Target, a putative uroporphyrin-III c-methyltransferase from Lactobacillales: MTKIKLVRIYEHEQPAGYRILVDRLWPRGKSKKDANLDEWVKEIGPSTELRKWFNHDDTKYPEFRQKYIAELEHNPVTVSFVTRVKDELAKQDVLFLYGAKNKEHNQAVVLKEYVEQRL

Starting binder, a nanobody (VHH): QVQLQESGGGLVQAGGSLRLSCAASGSTFNIVVMGWYRQAPGKEREFVAAILSDGNTDYADSVKGRFTISRDNAKNTVYLQMNSLKPEDTAVYYCAVVEYVTGPKAYWGQGTQVTVSS

Predicted starting complex, target first:
Amino acid sequence: MTKIKLVRIYEHEQPAGYRILVDRLWPRGKSKKDANLDEWVKEIGPSTELRKWFNHDDTKYPEFRQKYIAELEHNPVTVSFVTRVKDELAKQDVLFLYGAKNKEHNQAVVLKEYVEQRL
Amino acid sequence: QVQLQESGGGLVQAGGSLRLSCAASGSTFNIVVMGWYRQAPGKEREFVAAILSDGNTDYADSVKGRFTISRDNAKNTVYLQMNSLKPEDTAVYYCAVVEYVTGPKAYWGQGTQVTVSS
């Protein structure tokens, strides 16, 4: 059974799977070679405005989640992203790579929940 | 670049029908999704329907059973057949397409007004 896994791109161990970077901005200190991505889907990431408003403030996470879900629902890229992930899950695990330090309160957590409800 | 041209909007009585068209031109070889969104006054733009290049479709719950999306791949054109129209369907309808080359990129039409009166 394949699954979607959340993987911080800076972790020492990187599991096998289809590697999708879901951050809008490129992770600092990573070369493209070292990142070893299958895809970078920056347009699925939260908007610049939403990212600046959140500013890694955990107290804003519940509102961030609601706002990001709204962005996903209005973003035409979302349909193609969900389809791509579904197609790839037929073959292998899919990794949502992210850079944020907080592993529990970041956009990749929200995106995984969103996509899983639509598989 | 992809250019989108929408047509088919207008005024219609409740219970009536309209057919929207959106033709894509330019670099259209990698269009993987075509779809429709709408925005009513004072509301956020919302998803209506999408069709993938393989023919799979998706609809918002509010339009299921009343609206049908289709595409003509030879013409790179997407259609939205809207039946049993209600006043709450009144909105500007926007065509959107997603091109996938090295990653997905969305393109938007200018919008076409649909007004449903009683």

The site centres on the target's mostly helical stretch from Glu73 to Arg84, with Glu39, Val41 and Glu43 alongside. At the start, the binder's Tyr37, Ala96, Val98, Ala106 and Trp108 gather around target Pro76, while its Val33 and Leu52 lie against target Val79. The binder's CDR3 reaches target Glu39 through Tyr100, and Val41 and Val77 through Pro104.

All structures and binding effects here are computed, not measured in a lab. Numbering runs sequentially along each chain rather than following an antibody scheme. Each mutant is compared with the parent sequence, meaning the best design so far.

Within the binder, L52P with V98P sharply decreases predicted affinity. In the parent sequence, Leu52 in CDR2 rests on target Val79 and Thr83, and Val98 in CDR3 on Pro76 and Ser80. The mutant cannot be placed reliably. Proline removes a backbone NH and restricts the chain, so either mutation might distort its loop.

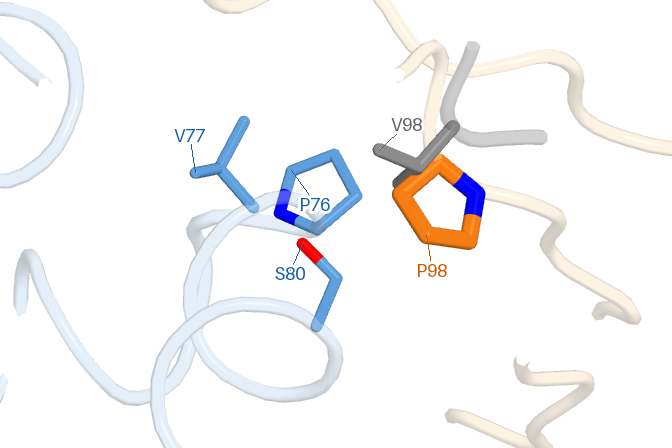
V98P beside target Pro76, Val77 and Ser80, with the old side chain gray, the new one orange and target residues blue. The close-ups each come from a single predicted structure, whose polar contacts are dashed; the description keeps to bonds found in a majority of the models.

Y100W appears to improve predicted binding greatly. Tyr100 hydrogen-bonds to target Glu39 and lies against Glu39, Ser80 and Arg84. Tryptophan retains the hydrogen bond and the Ser80 and Arg84 contacts while reaching Val41 and Phe81, and binder Pro104 picks up target Glu43. The larger ring probably covers that hydrophobic patch while still offering a donor to the acid. This becomes the parent sequence.

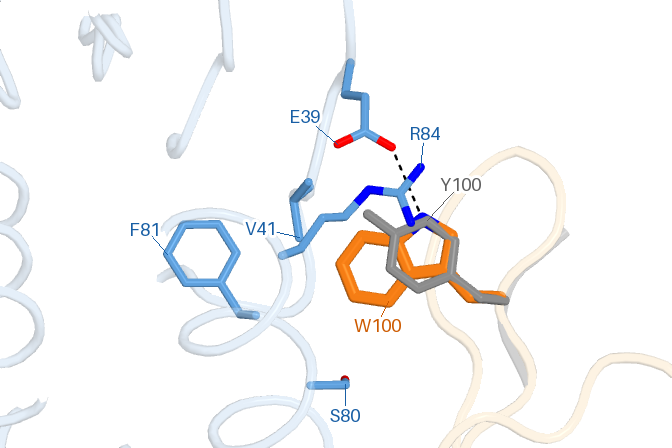
Y100W among target Glu39, Val41, Ser80, Phe81 and Arg84.

The V33P mutant is judged far worse in the model. Val33 in CDR1 now only grazes target Pro76, Val79 and Ser80. Proline sits more firmly against the latter two, and binder Glu44 and Val98 gain contacts with target His74 and Ser80, respectively. However, Trp100 loses its hydrogen bond to target Glu39, which may outweigh those gains.

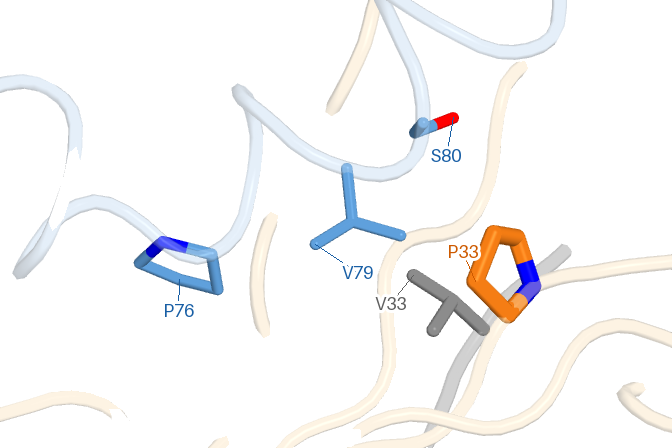
V33P beside target Pro76, Val79 and Ser80.

On this prediction, A96S with P104L would make binding much weaker. Binder Ala96 touches target Pro76, and Pro104 meets Val41, Glu43 and Val77, but the mutant has no dependable bound arrangement. A hydroxyl may be unwelcome beside the nonpolar Pro76 ring, or CDR3 may need its own proline to hold its shape.

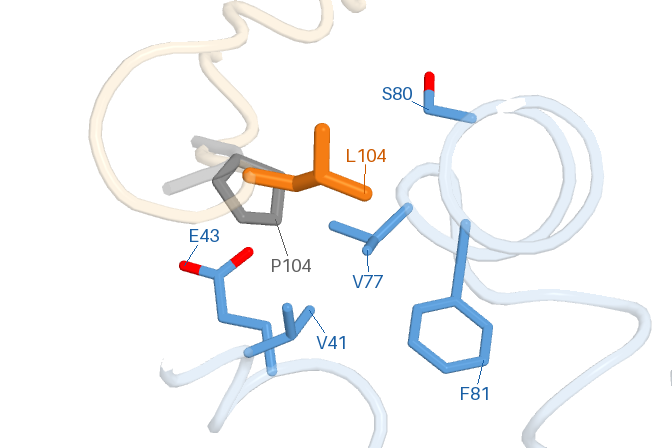
P104L near target Val41, Glu43 and Val77.

Combining L52F and W100Y greatly lowers the binder's expected affinity. Phe52 touches target Val79 and Thr83 just as leucine does. Tyr100 still hydrogen-bonds to target Glu39 but gives up Val41, Ser80, Phe81 and Arg84, and Pro104 loses target Glu43. Undoing the tryptophan plausibly explains much of this, though the phenylalanine may contribute.

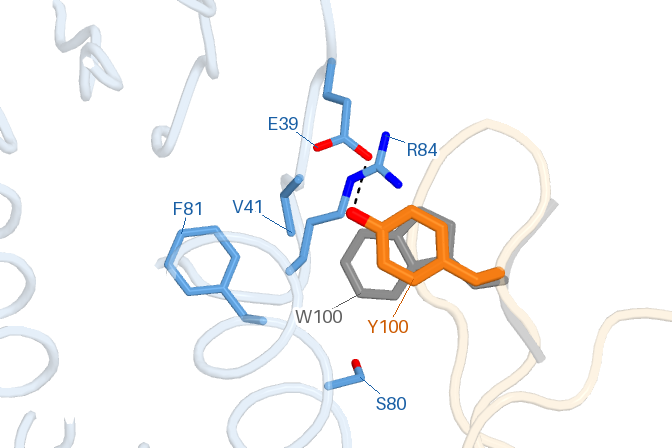
W100Y among target Glu39, Val41, Ser80, Phe81 and Arg84.

L52A with W100Y appears to impair modelled binding. Ala52 makes no lasting contact where leucine reaches target Val79 and Thr83. Tyr100 holds target Glu39, Ser80 and Arg84 but misses Val41 and Phe81, while binder Phe47 gains a backbone hydrogen bond to target His74. The drop is smaller than in the previous mutant, suggesting that alongside Tyr100, alanine is better tolerated at 52 than phenylalanine.

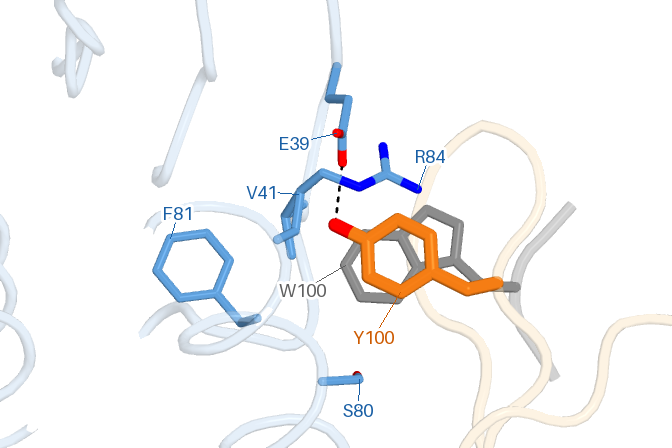
W100Y with target Glu39, Val41, Ser80, Phe81 and Arg84.

Against the parent sequence, V98L with P104F is predicted to bind far worse. Binder Val98 normally touches target Pro76, and Pro104 fits against Val41, Glu43 and Val77. With both enlarged, the model finds no convincing complex. Crowding is a reasonable guess, although neither mutation is tested alone.

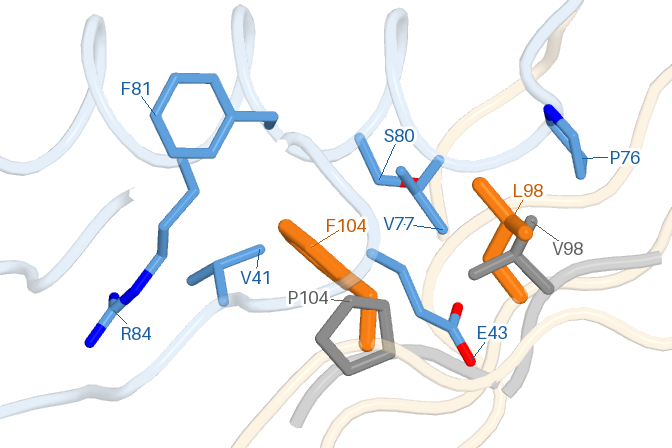
P104F and V98L near target Val41, Glu43, Pro76 and Val77.

A106G would, by this calculation, make binding much weaker. The methyl group of Ala106 in CDR3 sits against target Pro76, whereas glycine merely brushes Glu43 and Val77. Binder Trp100 also loses target Val41. Removing the methyl probably leaves a gap and loosens the loop, and a new contact between binder Glu44 and target His74 does not compensate.

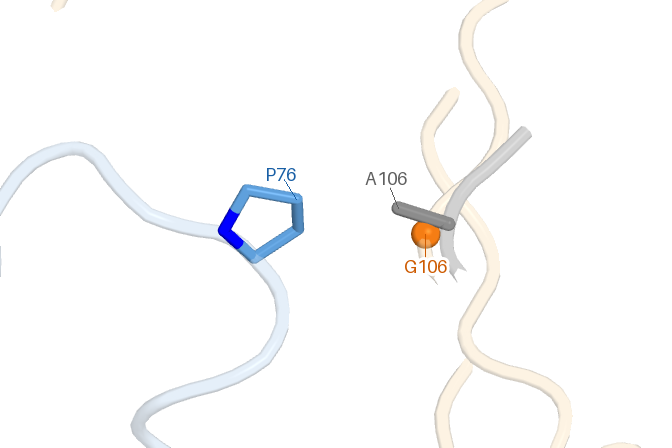
A106G beside target Pro76.

Together, P104L and A106F cause a large fall in predicted affinity. The parent sequence uses these positions to cover target Val41, Glu43, Val77 and Pro76, but the mutant has no trustworthy position on the target. Both new side chains are hydrophobic, so I would suspect their size or an altered loop shape.

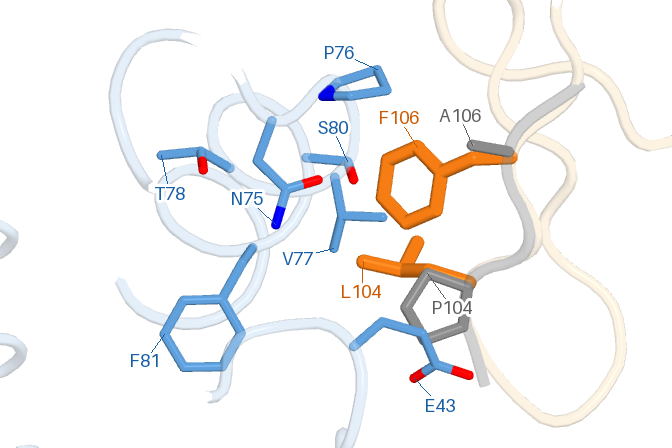
P104L and A106F laid onto the earlier design's pose, near target Glu43, Pro76 and Val77.

A96V with V98D appears to impair binding severely in the model. Both original side chains touch target Pro76, and no reliable complex emerges once they are replaced. Burying an aspartate against a nonpolar ring would be costly, and valine may be too big for position 96, but the two effects cannot be separated.

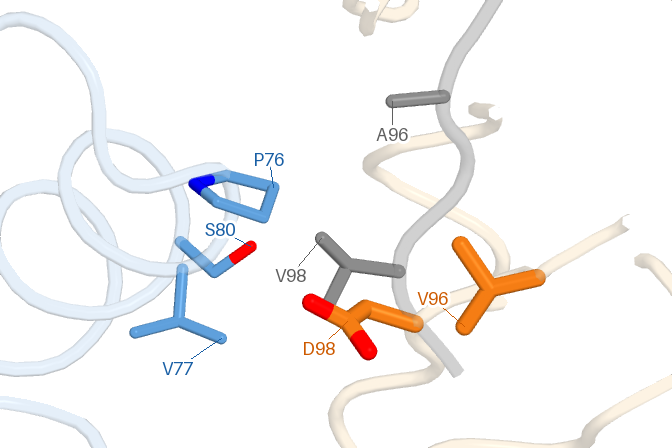
V98D and A96V near target Pro76, Val77 and Ser80.

The A106L mutant is judged far worse for predicted binding. Leucine touches target Pro76 just as alanine does, and no other contact changes, so the contacts don't explain the loss. The longer side chain may simply fit the space badly.

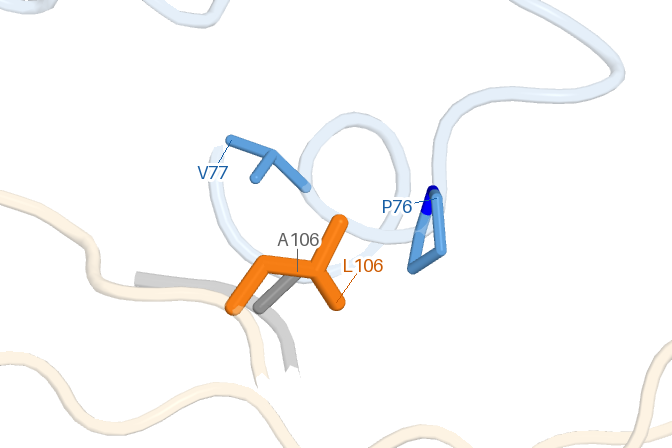
A106L beside target Pro76 and Val77.

On this prediction, A106V would make binding stronger. Valine keeps alanine's contact with target Pro76, while binder Phe47 gains a backbone hydrogen bond to target His74 and Trp100 reaches target Val77. Taken with glycine and leucine, this suggests a small space that a compact, branched side chain fills well. A106V joins Y100W in the parent sequence.

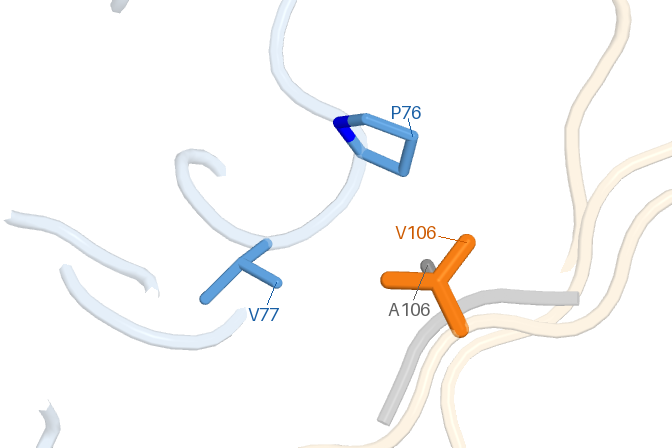
A106V beside target Pro76 and Val77.

Within the binder, L52Y greatly decreases computed affinity. Tyrosine keeps leucine's contact with target Val79 but loses Thr83. Binder Val98 gains target Val77, yet the backbone hydrogen bond from Phe47 to target His74 disappears. A bulky ring may shift how the nanobody sits, which would also fit the earlier Phe52 mutant.

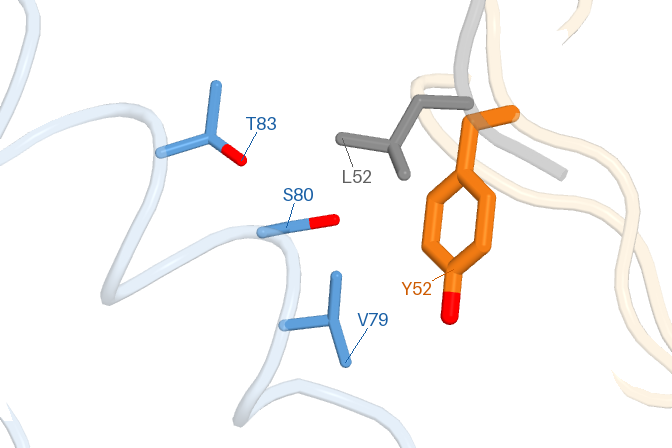
L52Y beside target Val79, Ser80 and Thr83.

V32I appears to impair predicted binding. Valine and isoleucine both only skim target Ser80 from this CDR1 position, and neighbouring Val33 actually gains contact with that serine. Nothing in these contacts accounts for the decline.

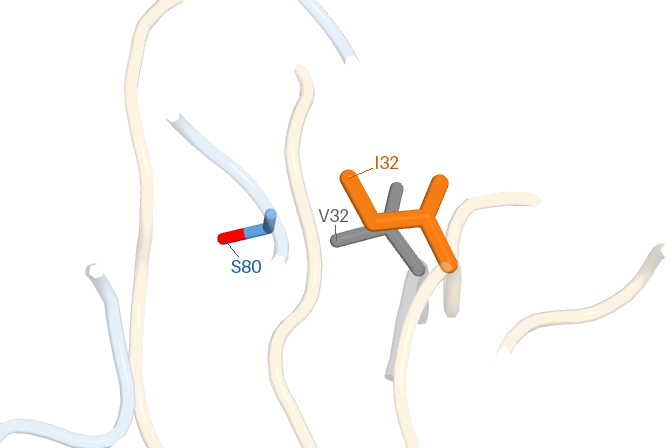
V32I beside target Ser80.

P104K with V106F is judged far worse than the parent sequence in the calculation. Binder Pro104 lies against target Val41, Glu43 and Val77, and Val106 against Pro76, but the mutant's placement is too uncertain to read. Lysine could in principle pair with Glu43, though nothing here supports that. Losing the proline or crowding position 106 could each be responsible.

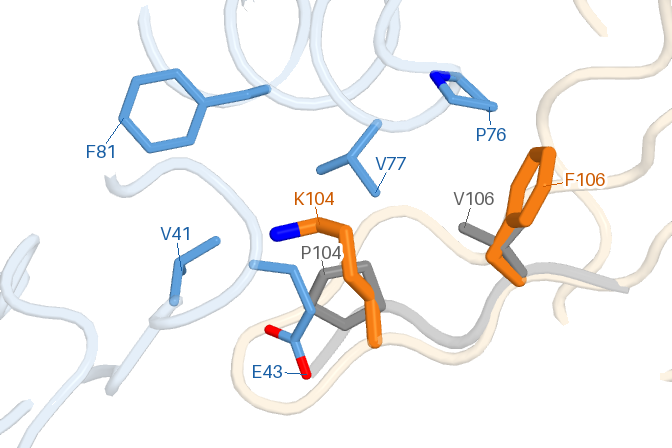
P104K and V106F laid onto the earlier design's pose, near target Val41, Glu43, Pro76 and Val77.

L52Y with W100Y would make binding much weaker, according to the model. Tyr52 again keeps target Val79 and loses Thr83. Tyr100 retains target Glu39, Ser80 and Arg84 but drops Val41, Val77 and Phe81. Binder Phe47 loses its hydrogen bond to target His74, and Pro104 its contact with Glu43. Both mutations probably hurt, since tyrosine fares worse at each position in the single-mutation comparisons.

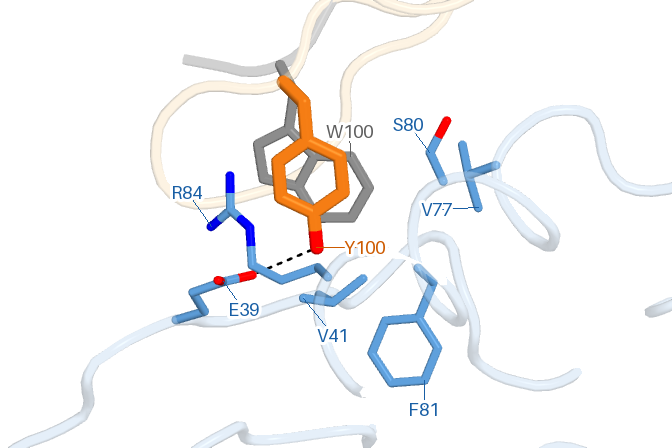
W100Y among target Glu39, Val41, Val77, Ser80, Phe81 and Arg84.

Introducing V33H and V98M sharply reduces expected affinity. Binder Val33 lightly touches target Pro76 and Ser80, and Val98 rests on Pro76. The mutant yields no credible bound structure. Both replacements are larger and may crowd this part of the helix, though either alone could be the cause.

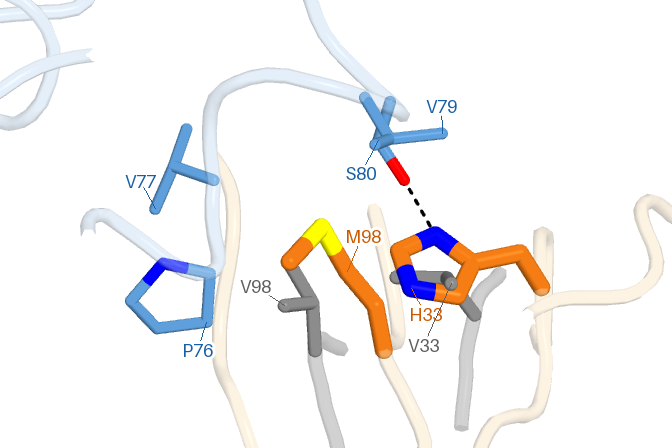
V98M and V33H near target Pro76, Val77, Val79 and Ser80.

F29S with V33N appears to improve predicted binding. Position 29 in CDR1 makes no sustained target contact as either phenylalanine or serine. Where Val33 only grazes the target, Asn33 hydrogen-bonds to the Pro76 backbone and to Ser80, and lies against Val79. A small amide suits these polar groups and is the likelier source of the gain, but an indirect effect of F29S cannot be excluded. Both mutations are kept.

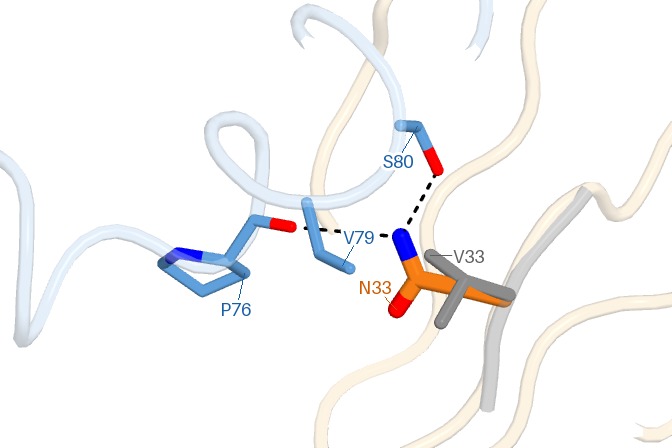
V33N beside target Pro76, Val79 and Ser80.

The best design overall carries F29S, V33N, Y100W and A106V. It is predicted to bind far better than the starting nanobody, with a well-defined modelled interface.

Final sequence: QVQLQESGGGLVQAGGSLRLSCAASGSTSNIVNMGWYRQAPGKEREFVAAILSDGNTDYADSVKGRFTISRDNAKNTVYLQMNSLKPEDTAVYYCAVVEWVTGPKVYWGQGTQVTVSS

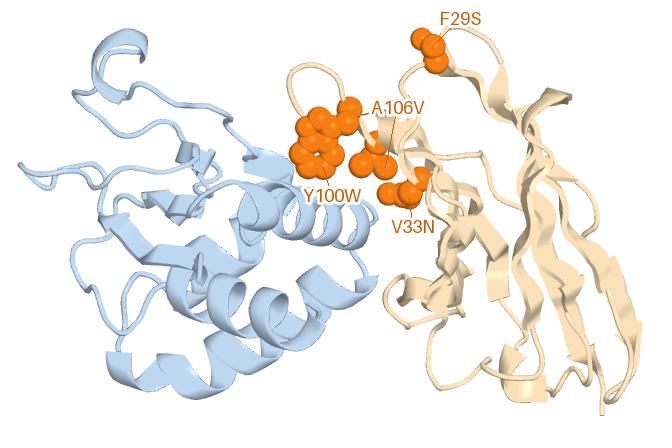
The whole final complex, with the target pale blue, the binder pale orange and side chains that differ from the start shown as orange spheres.

For this target, the predictions favor a close-fitting, mostly nonpolar enclosure around its Pro76, built from the binder's Tyr37, Ala96, Val98, Val106 and Trp108. Position 106 does best with valine, ahead of alanine, while glycine and leucine do much worse. They also favor tryptophan at binder position 100, where it can hydrogen-bond to target Glu39 while covering Val41, Val77, Ser80, Phe81 and Arg84.

Around that core, the preferred design keeps Pro104 against target Val41, Glu43 and Val77, and Leu52 against target Val79. Its framework residues Glu46 and Phe47 meet target His74. At binder position 33, asparagine looks well matched to the target's Pro76 backbone and Ser80, although it is only tested together with F29S.

The predictions argue against aromatic rings at binder position 52, proline at 33, isoleucine at 32 and a return to tyrosine at 100. Every mutant that alters Ala96, Val98 or Pro104 also loses a reliable modelled complex. Those all carry paired mutations, so individual blame is uncertain, but leaving these residues alone is the safer choice.